# Editing a nanobody against a MarR family regulator

The target was a MarR family winged helix-turn-helix transcriptional regulator from Flaviflexus equikiangi.

Target sequence: MDTHNESLNVEATDIAELLERIEGLRRILSAGSSKRHAEIRLMRLFADQRPRTLRQVAEQVGVDQSTANRQVNSALDNGLLSREREAAGLPYLFVITDDGLSLYERYVDYMTARYRAGLEALGMNRAQFEQLMRTFVAALDSDPHAQE

Starting nanobody, with positions numbered sequentially along the chain: QVQLQESGGGLVQAGGSLRLSCAASGRTSRIYAMGWFRQAPGKEREFVATIRRRGGKTYYTDSVKGRFTISRDNAKNTVYLQMNSLKPDDTAVYYCAARRGVGPSPSNPDEYDYWGQGTQVTVSS

Backbone model:
């Protein structure tokens, strides 16, 4: 058995676990609320301030239309999205409000502050860490077996 | 949809100052942030400074901190870059840029949707 391949498989598993721990930071911001977590994910989609139909929301979030409808209606009720229609017979377009932008902006600022704390812990190694991360991410994006 | 027009570039001696302006026109209501990039001959375009429309939070590249100040006049949809203590290394074409999207990467040019034509700044020794 190739010892090199076995070592890389173990290292890859360790990396996957570390990435899961970083992902867990998002759950802390939700304070254990699946509603708040869904709100932040939805606001991330709308953070470019482009309008979207319900179908586009479902496709781009990766959920079925009934789930997208519930999340969009909750965001409307909470003032995070607004709804408009260009003309009768056309589907409604949803767009982020100032409150929705503010929610996502606070999330982004919190996460980058946490990443800054991590970089400070790396001390003089942070530039190398960032360089190595860029190399790692680039290799993942170039994988010929990657799916869209 | 959004047009950006820079002004204020020119020739200045080292140690001197310049103030760049960038006026935005068109559908400006959805601009999240505006800022400045620069490109010296033979080099990649690099981030200089950006300012958010909401709250006025600013970001600067390290080499200009303390010397350059970005500011905004909301009524005129205009941003300014006050450049003090200029050095020959500051010589470049300065581009105004604007972005719609909220995101964590204020320095990444791919996050900016609209670009001006650029204004030349030349700092002589």
């Amino acid at each position: 058995m190739d010892t090199h391949n076995e070592s890389l498989n173990v290292e890859a598993t360790d990396i996957a676990e570390l990435l899961e721990r970083i992902e867990g930071l998002r759950r802390i911001l939700s304070a254990g609320s699946s509603k708040r977590h869904a709100e932040i994910r939805l606001m991330r989609l709308f953070a470019d301030q482009r309008p979207r139909t319900l179908r586009q929301v479902a496709e781009q979030v990766g959920v079925d239309q009934s789930t997208a409808n519930r999340q969009v209606n909750s965001a409307l009720d909470n003032g995070l999205l607004s709804r408009e229609r260009e003309a009768a017979g056309l589907p409604y377009l949803f767009v982020i409000t100032d409150d929705g932008l503010s929610l996502y902006e606070r999330y982004v600022d919190y996460m980058t502050a946490r990443y800054r704390a991590g970089l400070e812990a790396l001390g003089m190694n942070r530039a190398q860490f960032e360089q190595l991360m860029r190399t790692f991410v680039a290799a993942l994006d170039s994988d010929p077996h990657a799916q869209e | 949809q959004v047009q950006l027009q820079e002004s204020g570039g020119g020739l200045v001696q080292a140690g001197g100052s310049l103030r760049l302006s960038c006026a935005a026109s068109g559908r400006t209501s959805r601009i999240y942030a505006m800022g400045w990039f620069r490109q010296a001959p033979g080099k990649e375009r690099e981030f200089v400074a950006t300012i958010r429309r909401r709250g006025g939070k600013t970001y600067y590249t390290d080499s200009v901190k303390g010397r350059f100040t970005i500011s905004r006049d909301n009524a005129k949809n205009t941003v300014y870059l006050q450049m003090n203590s200029l050095k020959p290394d500051d010589t470049a074409v300065y581009y105004c840029a604007a972005r719609r999207g909220v995101g964590p990467s204020p320095s990444n040019p791919d996050e900016y949707d609209y670009w001006g034509q650029g204004t030349q700044v030349t700092v002589s020794s």

All structures and binding effects here were model predictions, and experiments might show otherwise.

## Design 1: Y to G at position 32, R to T at position 100

Computed binding fell sharply with these binder edits, and the start remained the incumbent. Y32 in CDR1 had packed against and hydrogen-bonded to target E105, while R100 in CDR3 had hydrogen-bonded to target D48 and Q49. The variant could not be placed reliably.

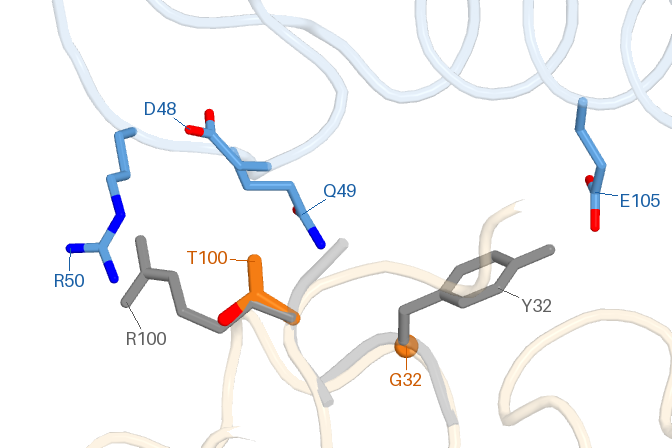
The edits at 32 and 100, overlaid on the earlier pose near target D48, Q49, R50 and E105, with old side chains gray, new ones orange and target residues blue. Here and below, any dashes link polar atoms that lie close in one sampled model; some don't hold up in repeat predictions, and the text doesn't count them.

## Design 2: R to N at position 100, G to S at position 103, P to F at position 104

Predicted affinity was higher, and all three CDR3 edits entered the incumbent. N100 kept the backbone hydrogen bond to target Q49, giving up arginine's other bonds but removing a positive charge near target R50. S103, like glycine, only grazed target V108. Where proline had brushed the surface, F104 packed against target Y107, V108, M111 and T112. Hydrophobic burial and reduced repulsion may both have helped.

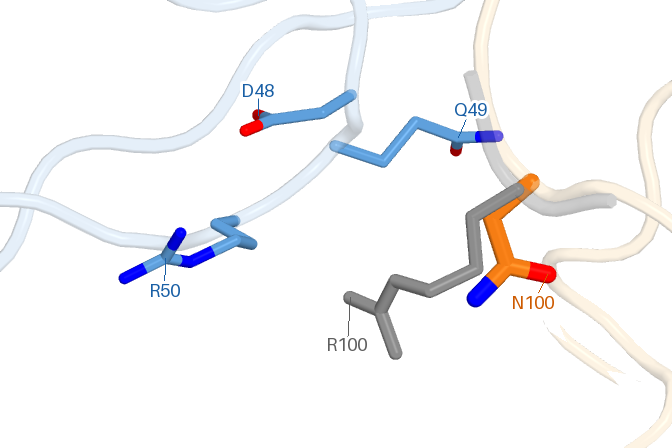
R to N at position 100, beside target D48, Q49 and R50.

## Design 3: R to K at position 30, G to T at position 55

The calculation favored this pair, which was carried forward. K30 in CDR1 kept a backbone hydrogen bond to target Q49 but lacked arginine's bond to that residue's backbone. T55 in CDR2 lightly touched target E105, where glycine had made no stable contact. These changes did not explain the gain.

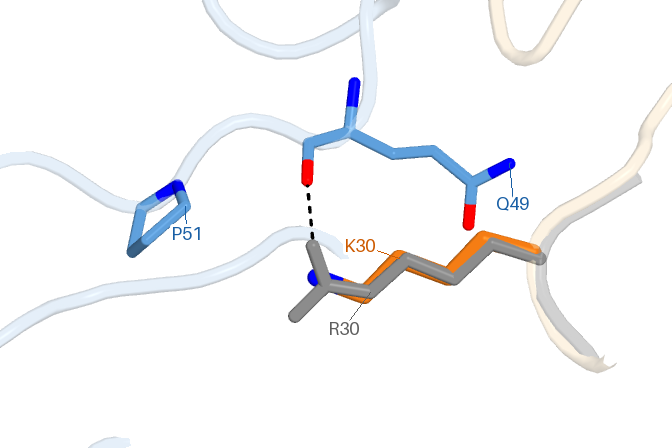
R to K at position 30, near target Q49 and P51.

## Design 4: K to H at position 57, F to W at position 104

This design was predicted to bind more weakly than the incumbent. W104 preserved the packing on target Y107, V108 and M111 and hydrogen-bonded to target Y104, while binder V102 gained packing on target A47. However, H57 in CDR2, shorter and mostly neutral, lost lysine's salt bridge to target D109, and binder Y32 stopped packing on target E105. Those losses may have outweighed the gains.

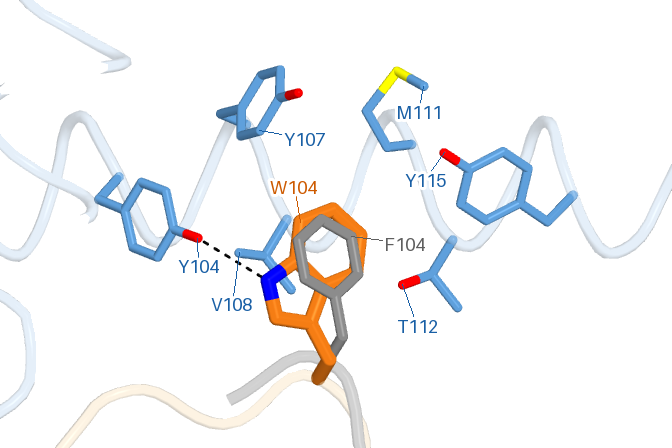
F to W at position 104, among target Y104, Y107, V108, M111, T112 and Y115.

## Design 5: Y to R at position 32, F to I at position 104

Predicted affinity dropped far below the incumbent's. R32 traded tyrosine's hydrogen bond and packing on target E105 for salt bridges to target D98 and E105 and packing on target L101. I104 packed on target V108 and T112 but missed Y107 and M111. The new charge pairs apparently could not replace the two rings.

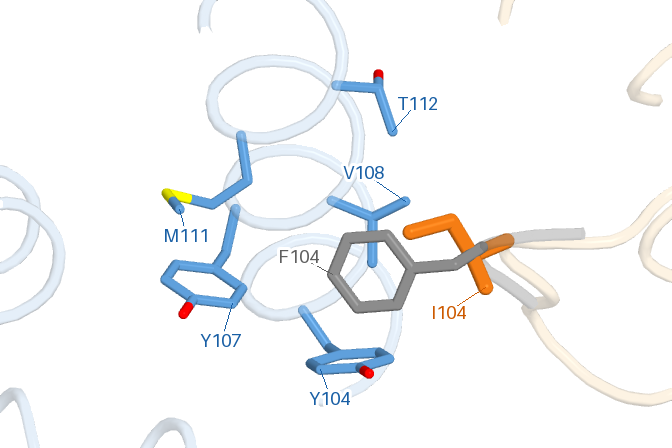
F to I at position 104, among target Y104, Y107, V108, M111 and T112.

## Design 6: Y to N at position 32, F to Y at position 104

The pair was disfavored by the calculation. The smaller N32 only skimmed target Q49 and E105, and binder R52 lost its packing and salt bridge with E105. The new binder tyrosine packed on target V108, M111 and T112, though not Y107. The weakened grip on E105 was a plausible cause.

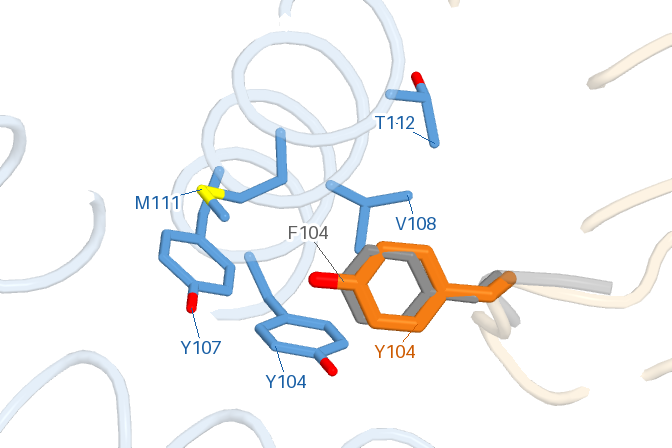
F to Y at position 104, facing target Y104, Y107, V108, M111 and T112.

## Design 7: N to D at position 100, G to F at position 101

Computed binding went down steeply, with no dependable pose. Binder N100 had hydrogen-bonded to target Q49, and G101 had lain lightly against target A47 and D48. Aspartate may have been repelled by D48, or a ring may have crowded the space glycine occupied.

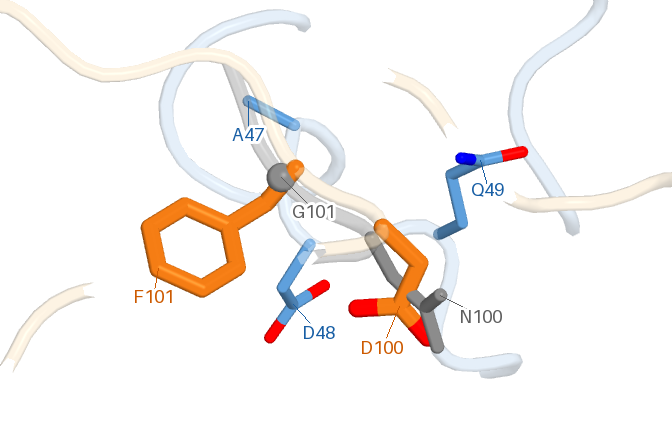
The edits at 100 and 101, beside target A47, D48 and Q49.

## Design 8: S to N at position 103, F to D at position 104

Predicted affinity was lower. N103 lost serine's faint contact with target V108, and D104 merely grazed target V108 and T112, abandoning phenylalanine's packing. A small charged group probably suited this largely nonpolar patch poorly.

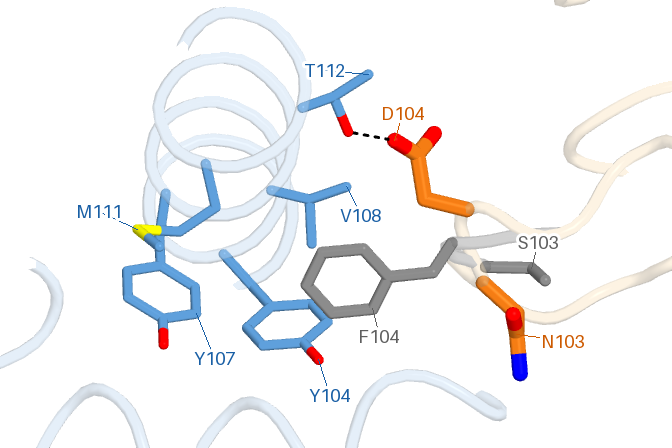
The edits at 103 and 104, near target Y104, Y107, V108, M111 and T112.

## Design 9: Y to T at position 32, F to L at position 104

Weaker binding was predicted for this pair. T32 left target E105 and only brushed target Q49, while L104 kept packing on target V108 alone. Binder K57 gained packing on target D109, but binder R52 lost its salt bridge to E105. Leucine's shorter reach suggested that hydrophobicity alone was insufficient.

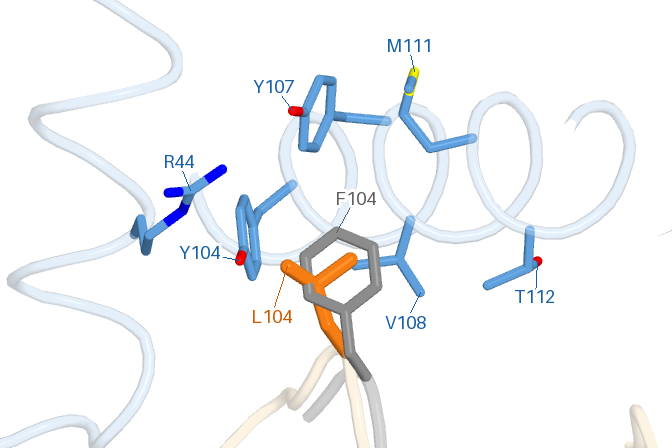
F to L at position 104, with target R44, Y104, Y107, V108, M111 and T112.

## Design 10: R to F at position 54, K to E at position 57

The calculation strongly disfavored these CDR2 edits and left the pose uncertain. Binder R54 had no lasting contact in the incumbent, whereas K57 formed a salt bridge with target D109. Reversing that charge could have turned attraction into repulsion.

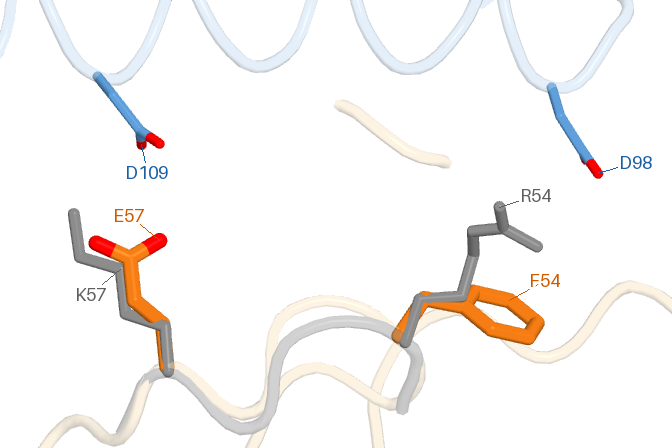
The edits at 54 and 57, overlaid on the earlier pose near target D98 and D109.

## Design 11: Y to F at position 32, T to I at position 55, V to A at position 102

Much weaker binding was predicted, and no trustworthy pose emerged. F32 lacked the hydroxyl for hydrogen bonding to target E105, and I55 replaced a polar group near that acid. Binder V102 had made a backbone-to-backbone hydrogen bond with target A47 and packed on target Y104, E105 and V108, a space alanine would fill less well. Any of these edits could have contributed.

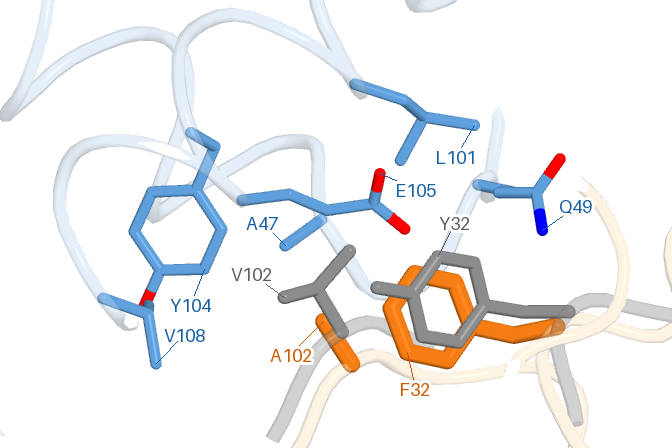
The edits at 102 and 32, with target A47, Q49, L101, Y104, E105 and V108.

## Design 12: R to F at position 54, K to I at position 57, F to S at position 104

Predicted affinity was far lower, and the binder's placement was unresolved. Position 54 had no stable contact to lose, but I57 could not form a salt bridge with target D109, and S104 lacked the ring that had covered target Y107, V108 and M111. The combined loss likely mattered.

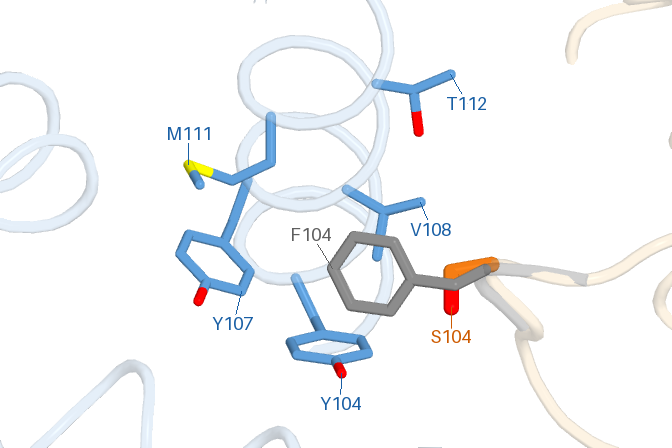
F to S at position 104, overlaid on the earlier pose near target Y104, Y107, V108, M111 and T112.

## Design 13: Y to L at position 32, R to E at position 54

Computed binding went down. L32 packed on target L101 instead of E105, and E54, like arginine, made no persistent contact. Binder R52 again lost its packing and salt bridge with E105, suggesting that Y32 helped support that pairing.

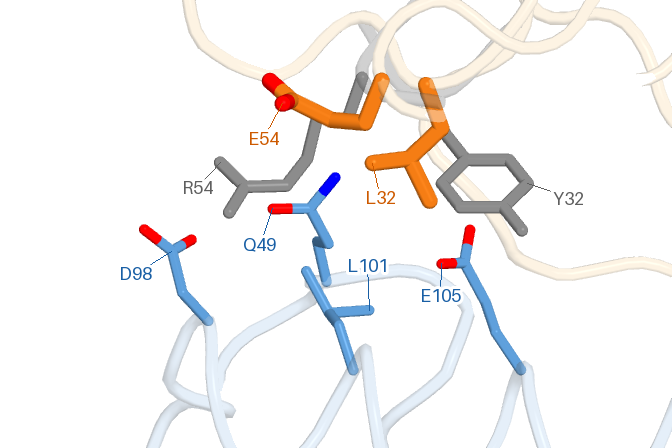
The edits at 32 and 54, near target Q49, D98, L101 and E105.

## Design 14: P to V at position 106, E to K at position 111

This design was predicted to bind more tightly and became the incumbent. Neither CDR3 position held a contact with the target before or after, although binder V102 gained packing on target L101. A shift in loop shape or net charge was possible, but the contacts left the cause open.

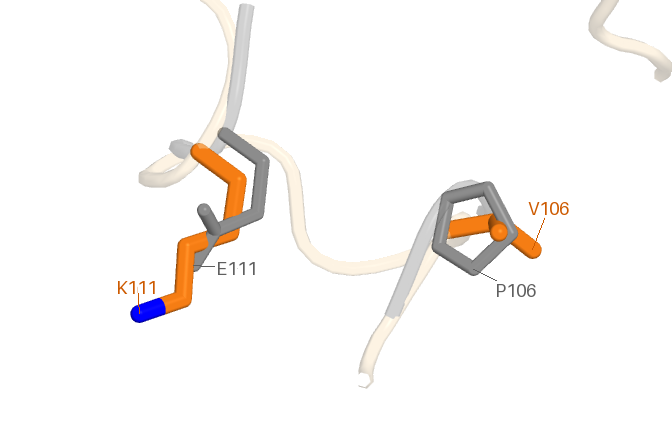
The edits at 106 and 111, with no target residue close enough to be drawn.

## Design 15: F to D at position 104, D to G at position 113

Computed binding fell greatly, and the complex could not be modelled with confidence. D104 removed the ring packed on target Y107, V108, M111 and T112, while G113 removed an acid lightly touching target R50. Lost packing was a likely contributor, as in design 8.

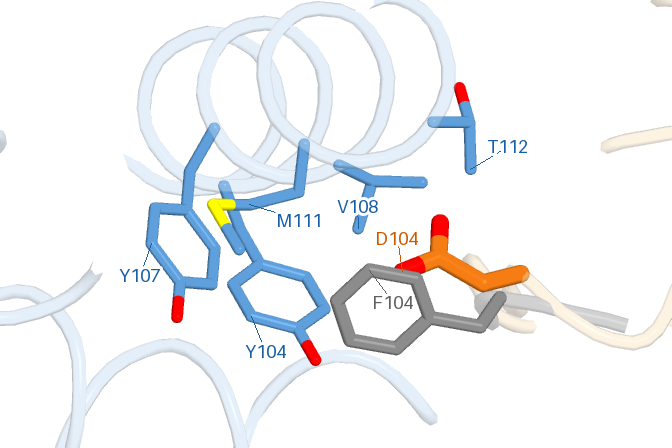
F to D at position 104, overlaid on the earlier pose near target Y104, Y107, V108, M111 and T112.

## The final design and what the target wanted

Design 14 was the best overall, carrying the edits from designs 2 and 3 along with its own. It was predicted to bind far more tightly than the start, through a confidently modelled interface.

Final sequence: QVQLQESGGGLVQAGGSLRLSCAASGRTSKIYAMGWFRQAPGKEREFVATIRRRTGKTYYTDSVKGRFTISRDNAKNTVYLQMNSLKPDDTAVYYCAARNGVSFSVSNPDKYDYWGQGTQVTVSS

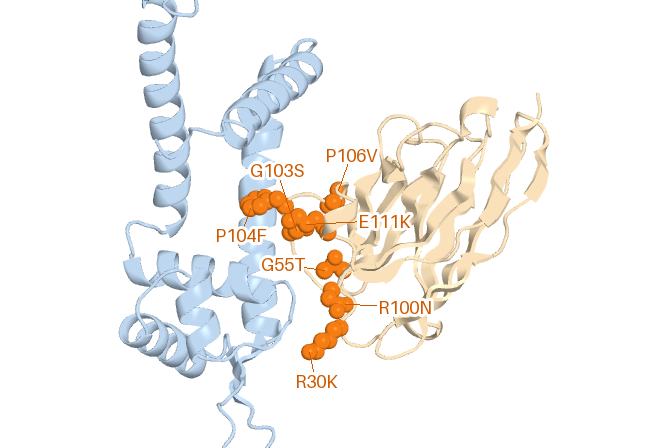
The final complex, with the target pale blue, the binder pale orange and side chains differing from the start as orange spheres.

No edit was tested alone, so preferences at single positions remained inferences. The predictions favored phenylalanine at binder position 104, covering target Y107, V108, M111 and T112. They also favored keeping binder V102, packed on target L101, Y104 and E105 with its backbone bonded to A47.

The target's acidic residues were best met by binder Y32 on E105, R52 bridging E105 and D109, and K57 on D109. At the target's loop, binder K30 and the neutral N100 hydrogen-bonded to Q49.

The predictions argued against replacing binder Y32 or F104, even with other aromatics, or removing the positive charge at 57. Shrinking binder V102 and combining an acid at 100 with bulk at 101 also appeared only in disfavored designs.